Biochemist: What is the target, and where does the binder sit?

Structural biologist: It is serine O-acetyltransferase from Leuconostoc, possibly just one domain. The site is mostly helical, with aliphatic and aromatic side chains alongside arginines and lysine. Every structure and binding effect here is computed rather than measured.

Biochemist: The target sequence is MISEVSKYILTGFAPNYYWRLRKYMMEHSKYNIFAQISRFLVRRMEYKNGSSIGGTFGSGAEFKTIPNLPHGLVGIFIHPSVKIGKNVTIYQQVTIGENGFGSEAAVIGDNVVIGAGAKIIGSVNIGNDVIIGANAVVTKDISKNQVVGGIPATILYSK

The starting design, an 83-residue minibinder, is MKISEKNIDKLEEVLLKIIEKKEDLFEEVDEDEEEEEEEESELGIISRLLGAVMRNEDDYDEEEDEEGELYIKKLEKYVERNQ

Modelled complex:
């Protein structure tokens, strides 16, 4: 098993350290020096991977469980108001963002798979067990158990 | 104080070593208790360096930072002493 430090050196991403540091940052204020160290290292890992999973002292995108990231942080951008359920898989170059009007971003359910390059934009609700195809652009709610794809994303079939 | 991208990389390496040796510091109770006395000057240096990084966030490159380099060297010696 490759150590977290070795993973950091090789790829700029140490998953175990990343999620623990991010949790610490979000649980503490800017006046806590270890929260500041945590934020710095989190931002360094994100920078090296062209990524931002939005968060700072005391707030940020929430995950009910640590998501599965098959390609690490590469190109992933998640707005700080996003809420993500359990057992979610997020492939590389996924964007989950707001639509430019200052409203909240997406709420994503449990067991969702988000294919590489998919964009989920705006205040949308993604139900449980949804599969979002690669490069899909999702701008509307998706009910549970759907497979969606395309630009704009439409339902391809029900699971 | 300004901090160059090279010295940001050095700070990153130093802080990673600190985190690696103090993994249990992320337990809420123990971390607050362990850091008060022996590391206060080093924590002051870390706070100052991280403040400089936050001010330079949009432009890490191109800055002279003789003061920052001195602070980094102090932290490197601290890490070596606490191996």
């Amino acid at each position: 098993m490759i150590s977290e430090v070795s993973k950091y050196i090789l790829t700029g991403f140490a998953p175990n350290y990343y999620w623990r540091l991010r949790k610490y940052m979000m649980e503490h204020s800017k006046y806590n020096i270890f929260a500041q160290i945590s934020r710095f290292l989190v931002r360094r890992m994100e920078y090296k991977n062209g990524s931002s999973i939005g968060g700072t002292f005391g707030s940020g995108a929430e995950f009910k469980t640590i998501p599965n990231l098959p390609h690490g942080l590469v190109g992933i951008f998640i707005h700080p108001s996003v809420k993500i359920g359990k057992n979610v898989t997020i492939y590389q170059q996924v964007t989950i963002g707001e639509n430019g009007f200052g409203s909240e971003a997406a709420v994503i359910g449990d067991n969702v798979v988000i294919g590489a390059g998919a964009k989920i934009i705006g205040s949308v609700n993604i139900g449980n067990d949804v599969i979002i195809g690669a490069n899909a652009v999702v701008t509307k709610d998706i009910s549970k158990n759907q497979v969606v794809g395309g630009i704009p994303a439409t339902i391809l079939y029900s699971k | 104080m300004k901090i160059s991208e090279k010295n940001i990389d050095k700070l990153e390496e130093v802080l990673l070593k600190i985190i690696e040796k103090k993994e249990d510091l992320f337990e809420e109770v123990d971390e607050d208790e362990e850091e008060e006395e022996e590391e206060e000057s080093e924590l002051g240096i870390i706070s100052r360096l991280l403040g400089a990084v936050m001010r330079n966030e949009d432009d890490y490159d191109e800055e002279e930072d003789e003061e920052g380099e001195l602070y980094i060297k102090k932290l490197e010696k601290y890490v070596e002493r606490n191996q």

Each trial makes substitutions in the parent sequence, the best binder so far. The first is I19M+E35M+I46L. Ile19, in binder helix 1, touches target Leu21 and Ile37; Ile46, in helix 2, touches target Ile33 and Ile37; loop residue Glu35 has no lasting partner. What does this do to affinity?

Structural biologist: It lowers predicted affinity, so the parent stays. Met19 adds target Phe34, Leu46 keeps the same neighbours and Met35 remains unengaged. These contacts don't explain the decline.

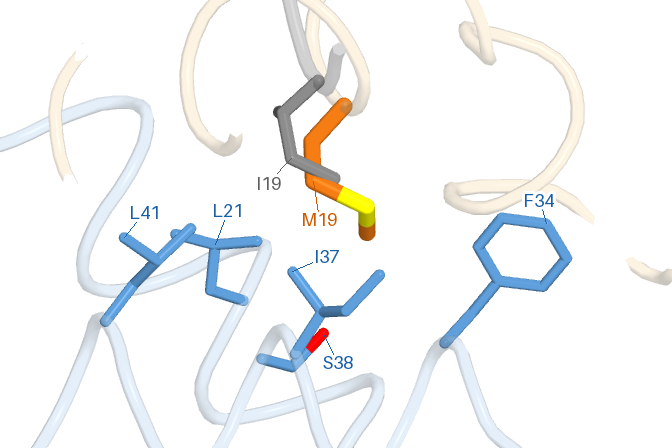
I19M beside target Leu21, Phe34 and Ile37, with the old side chain gray, the new one orange and target residues blue. Only one of the repeated predictions is pictured each time, with dashes for its possible hydrogen bonds; the text counts only contacts that most of the models share.

Biochemist: In K22R+E23L+L43I, Lys22 is free of the target, Glu23 pairs with target Arg20, and Leu43 touches target Ile33. What's the verdict?

Structural biologist: Favourable: predicted binding improves, and this becomes the parent sequence. Leu23 lies against target Tyr17 and Arg20, while binder Asp24 takes over the salt bridge. Arg22 and Ile43 make no steady contact. The gain may come from adding nonpolar packing while keeping Arg20 paired.

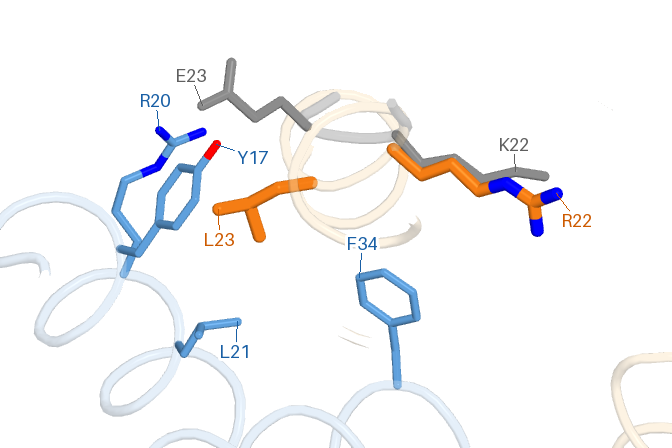
E23L and K22R near target Tyr17, Arg20, Leu21 and Phe34.

Biochemist: Estimate the effect of E28S+E35F. Glu28 has no target partner, and Glu35 now rests on target Ile33.

Structural biologist: It likely improves binding, and both substitutions carry forward. Phe35 covers target Ile33 and Phe34, while Ser28 stays unengaged. An aromatic ring plausibly suits that greasy patch better than a carboxylate.

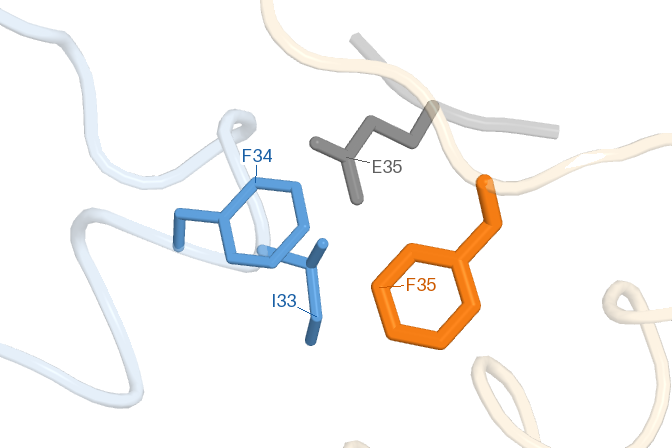
E35F by target Ile33 and Phe34, with the old binder laid onto the new pose.

Biochemist: Arg22 now touches target Phe34, and Asp24 pairs with target Arg20. Does R22I+D24Q reduce binding?

Structural biologist: Yes, the prediction is weaker, and the parent stands. Ile22 contacts target Ile37 instead, and neutral Gln24 loses the salt bridge, a possible cause.

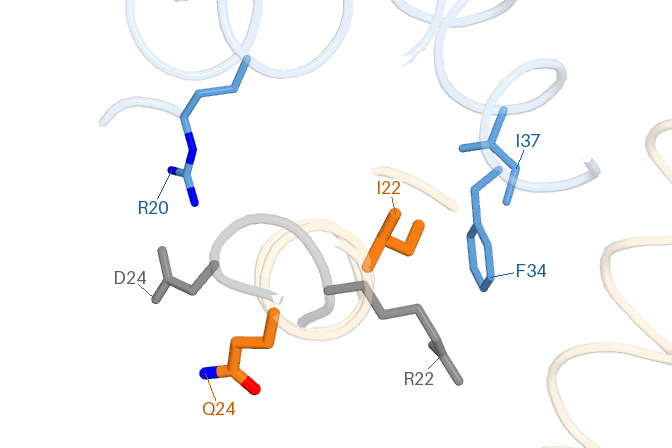
R22I and D24Q with target Arg20, Phe34 and Ile37.

Biochemist: Take L11V+E20K+D24A+E34Q. Leu11 touches target Phe40, Glu20 hydrogen-bonds to target Tyr17, Asp24 pairs with target Arg20, and Glu34 grazes target Phe34. Is the binder stickier?

Structural biologist: No, it is predicted to be much less sticky and is dropped. Val11 still reaches Phe40, but Lys20 only brushes target Val5 and Tyr17, and Ala24 and Gln34 have no partners. Losing both the hydrogen bond and the salt bridge probably contributes.

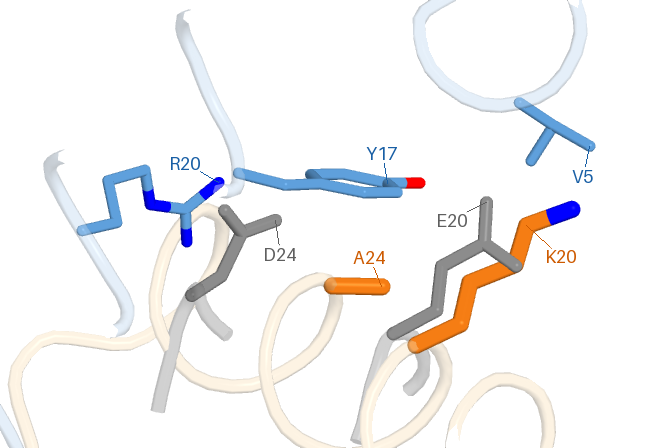
E20K and D24A near target Val5, Tyr17 and Arg20.

Biochemist: Is F26L+E31K+E33Q+F35N tolerated? Phe26 sits against target Tyr24 and Phe34, which Glu33 skims. Phe35 covers target Ile33 and Phe34, and Glu31 is free.

Structural biologist: No, predicted affinity falls, so the parent remains. Leu26 keeps both neighbours, but Lys31, Gln33 and Asn35 hold no contact. Removing aromatic surface around target Phe34 may be the cost.

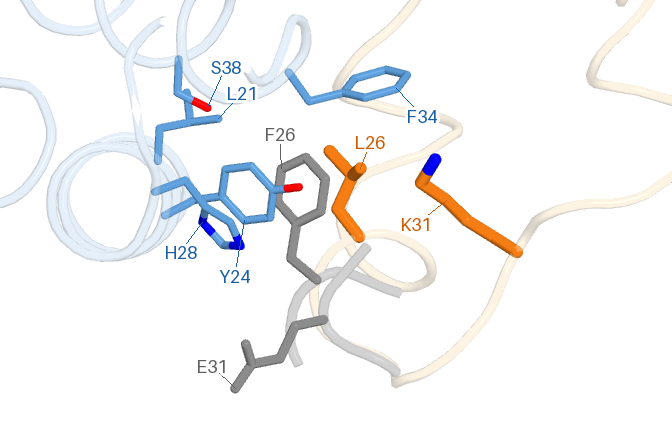
F26L and E31K with target Tyr24, His28 and Phe34.

Biochemist: What does D9E+I19M+F26Y+D58E do? Asp9 pairs with target Arg44, Ile19 nestles among target Leu21, Phe34, Ile37 and Leu41, Phe26 touches target Tyr24 and Phe34, and Asp58 is unengaged.

Structural biologist: Nothing meaningful; predicted affinity holds steady, and the parent is kept. Glu9 only grazes target Arg44 and Lys48, Met19 keeps the same neighbours, and Glu58 stays free. Tyr26 trades Phe34 for target His28 and a hydrogen bond to target Glu27. Gains and losses may cancel.

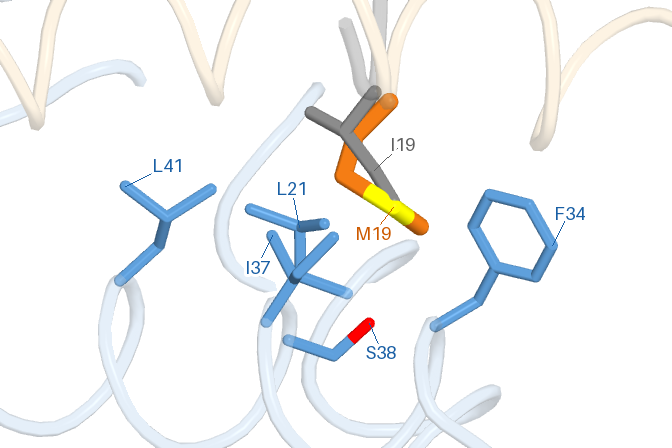
I19M among target Leu21, Phe34, Ile37 and Leu41.

Biochemist: What's the verdict on E12A+I19M+E31R+E33I? Glu12 hydrogen-bonds to target Tyr8, touches target Phe40, and forms salt bridges with target Arg44 and Lys48. Ile19 sits as before, Glu31 is free, and Glu33 skims target Tyr24 and Phe34.

Structural biologist: Favourable in the prediction, making this the parent sequence. Ala12 still touches Tyr8 and Phe40, and binder Asp9 picks up Lys48. Met19 loses target Leu41, which binder Leu15 gains; Arg31 is free and Ile33 grazes Phe34. Perhaps burying a carboxylate between aromatic rings costs more than its bonds repay, though this trial cannot isolate that.

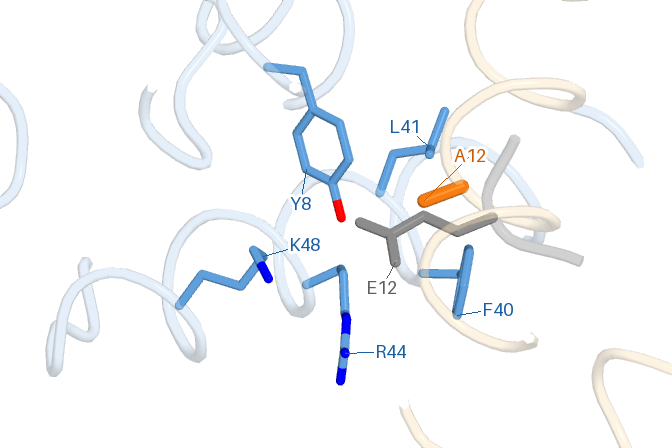
E12A beside target Tyr8, Phe40, Arg44 and Lys48.

Biochemist: Estimate A12E+F26Y, with Ala12 against target Tyr8 and Phe40, and Phe26 against target Tyr24 and Phe34.

Structural biologist: It likely impairs binding, so neither is kept. Glu12 recovers its hydrogen bond and salt bridges, and Tyr26 again bonds to target Glu27, but binder Ile8 loses target Phe40. The larger residue at 12 may disturb nearby packing.

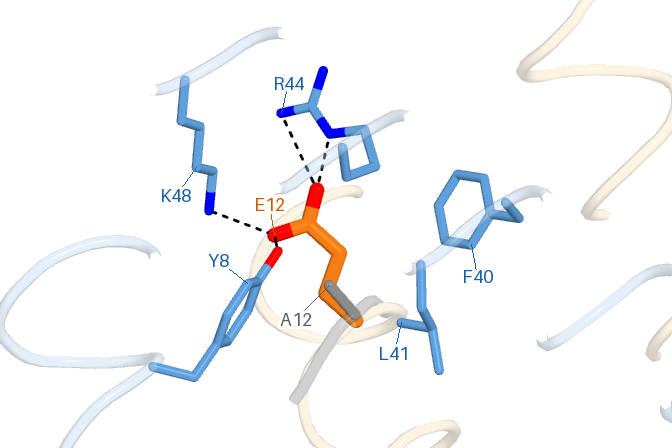
A12E with target Tyr8, Phe40, Arg44 and Lys48.

Biochemist: Does A12E+D24K+D59E reduce binding? Ala12 sits as before, Asp24 pairs with target Arg20, and Asp59 has no partner.

Structural biologist: Yes, sharply in the prediction; the parent stays. Glu12 remakes its polar contacts, but binder Ile8 and Leu11 both leave target Phe40. Glu59 is free. Lys24 scarcely meets Arg20, and replacing attraction with like charge probably adds to the loss.

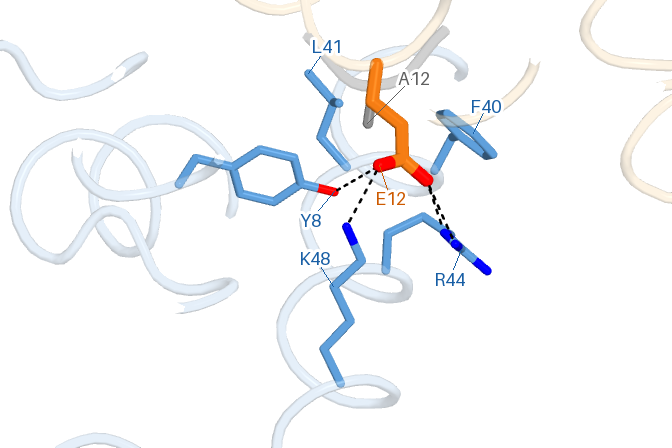
A12E near target Tyr8, Phe40, Leu41 and Arg44.

Biochemist: Lys17 touches target Val5, and loop residue Asp32 hydrogen-bonds to target His28. Does K17E+D32K make the binder stickier?

Structural biologist: No, far less sticky by computation, and it is set aside. Glu17 still touches Val5, but Lys32 loses His28 and binder Phe35 leaves target Ile33. Asp32 may anchor the loop, though either charge reversal could matter.

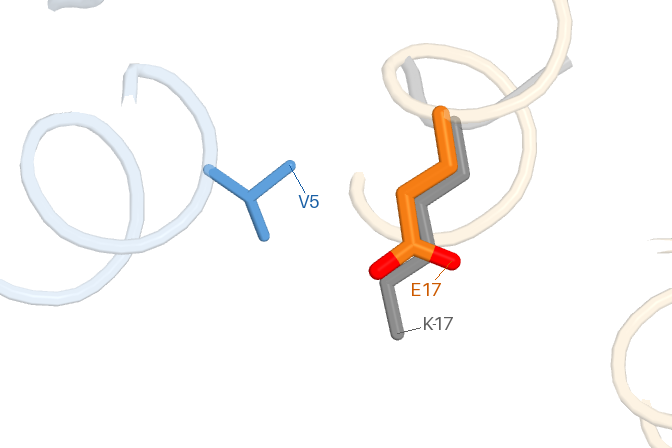
K17E beside target Val5.

Biochemist: Is I8L+F26Y tolerated? Ile8 lies against target Phe40 and Arg44, and Phe26 against target Tyr24 and Phe34.

Structural biologist: Yes, with predicted affinity about unchanged, so the parent stands. Leu8 keeps both neighbours, and Tyr26 again exchanges Phe34 for target His28 and Glu27. Both positions seem to accept a close chemical relative.

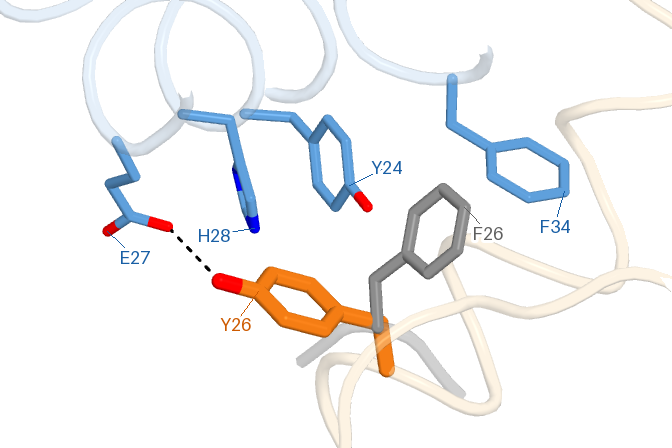
F26Y with target Tyr24, Glu27, His28 and Phe34.

Biochemist: What does L15A+K17D do? Leu15 lies among target Ile37, Phe40 and Leu41, and Lys17 touches target Val5.

Structural biologist: It lowers predicted affinity greatly and is not kept. Ala15 reaches only Leu41, and Asp17 hardly meets Val5. Shortening leucine probably leaves a gap in the hydrophobic centre, although the acid at 17 may contribute.

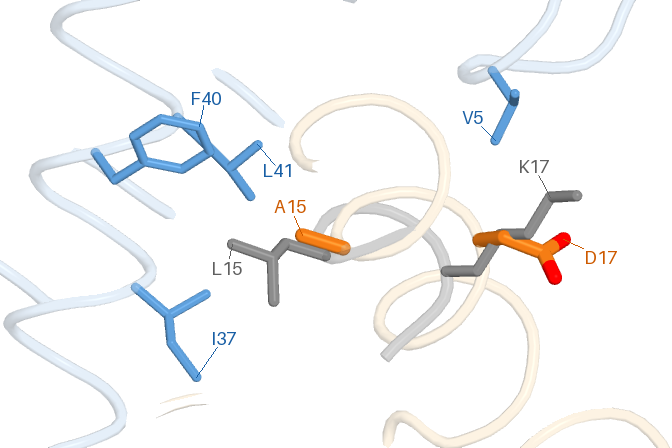
L15A and K17D near target Val5, Ile37, Phe40 and Leu41.

Biochemist: And the verdict on K17R+L50A? Lys17 touches target Val5, while Leu50, in helix 2, spans target Gln36, Ile37 and Phe40.

Structural biologist: Unfavourable, with much weaker predicted binding; the parent remains. Arg17 preserves the charge and the contact, whereas Ala50 merely brushes Phe40. The missing leucine bulk is the likelier cause.

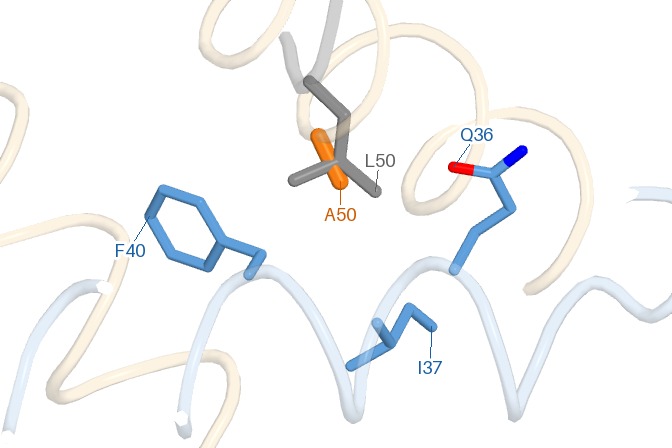
L50A with target Gln36, Ile37 and Phe40.

Biochemist: Estimate I8L+A12E+F26Y. Ile8 touches target Phe40 and Arg44, Ala12 target Tyr8 and Phe40, and Phe26 target Tyr24 and Phe34.

Structural biologist: It likely impairs binding and is dropped. Leu8 and Tyr26 behave as before, and that pair alone was neutral, which singles out A12E. Glu12 regains its polar bonds, but binder Asp9 loses target Arg44 and Leu11 loses Phe40. Glutamate seems to form its contacts at its neighbours' expense.

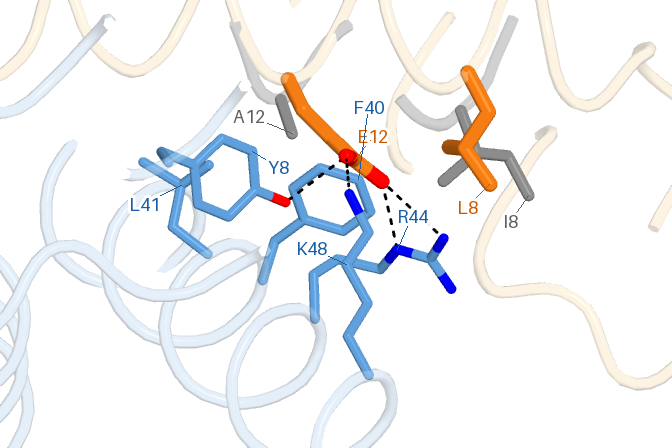
A12E and I8L near target Tyr8, Phe40, Arg44 and Lys48.

Biochemist: Does M19K+I33N reduce binding? Met19 rests on target Leu21, Phe34 and Ile37, and binder Ile33 grazes that Phe34.

Structural biologist: Yes, the predicted loss is large, and the parent stays. Lys19 touches target Tyr17 and Leu21, abandoning Phe34 and Ile37, and its charge comes close to target Arg20. Asn33 has no partner. Lost hydrophobic packing and repulsion probably combine.

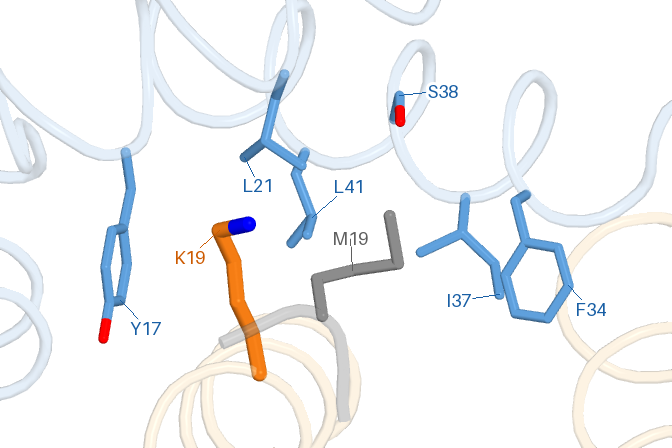
M19K with target Tyr17, Leu21, Phe34 and Ile37.

Biochemist: Which design is best overall?

Structural biologist: The one carrying E12A+I19M+K22R+E23L+E28S+E31R+E33I+E35F+L43I. It is predicted to bind far better than the start, with a confidently modelled interface. Its sequence is MKISEKNIDKLAEVLLKIMEKRLDLFESVDRDIEFEEEEESEIGIISRLLGAVMRNEDDYDEEEDEEGELYIKKLEKYVERNQ

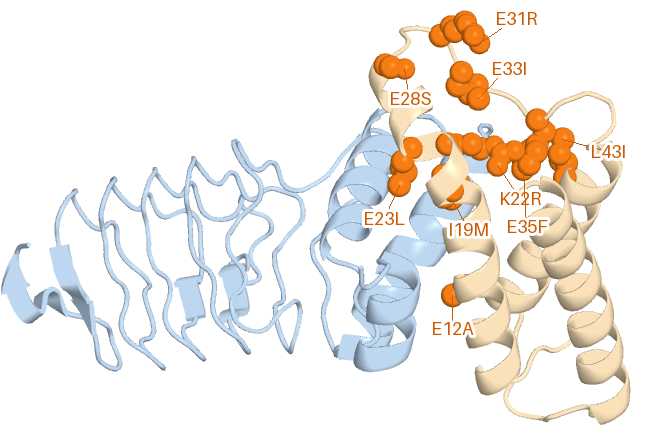
The final complex, with the target pale blue, the binder pale orange and side chains that differ from the start as orange spheres.

Biochemist: What does this target want from a binder?

Structural biologist: The predictions favour a hydrophobic centre over target Leu21, Phe34, Ile37, Phe40 and Leu41, supplied by binder Leu15, Met19 and Leu50, with Ile8, Leu11, Ile46 and Val53 alongside. They favour Leu23 against target Tyr17, phenylalanine or tyrosine at 26, Phe35 over target Ile33 and Phe34, and a small residue at 12 beside target Tyr8 and Phe40. Around the rim, they favour acids: binder Asp9 for target Arg44 and Lys48, Glu20 for Tyr17, Asp24 for Arg20 and Asp32 for His28.

They argue against glutamate at 12, despite its salt bridges. Shrinking Leu15 or Leu50, placing lysine at 19, and removing the acids at 20, 24 or 32 also look costly, though each comes with other substitutions, so those lessons are less certain.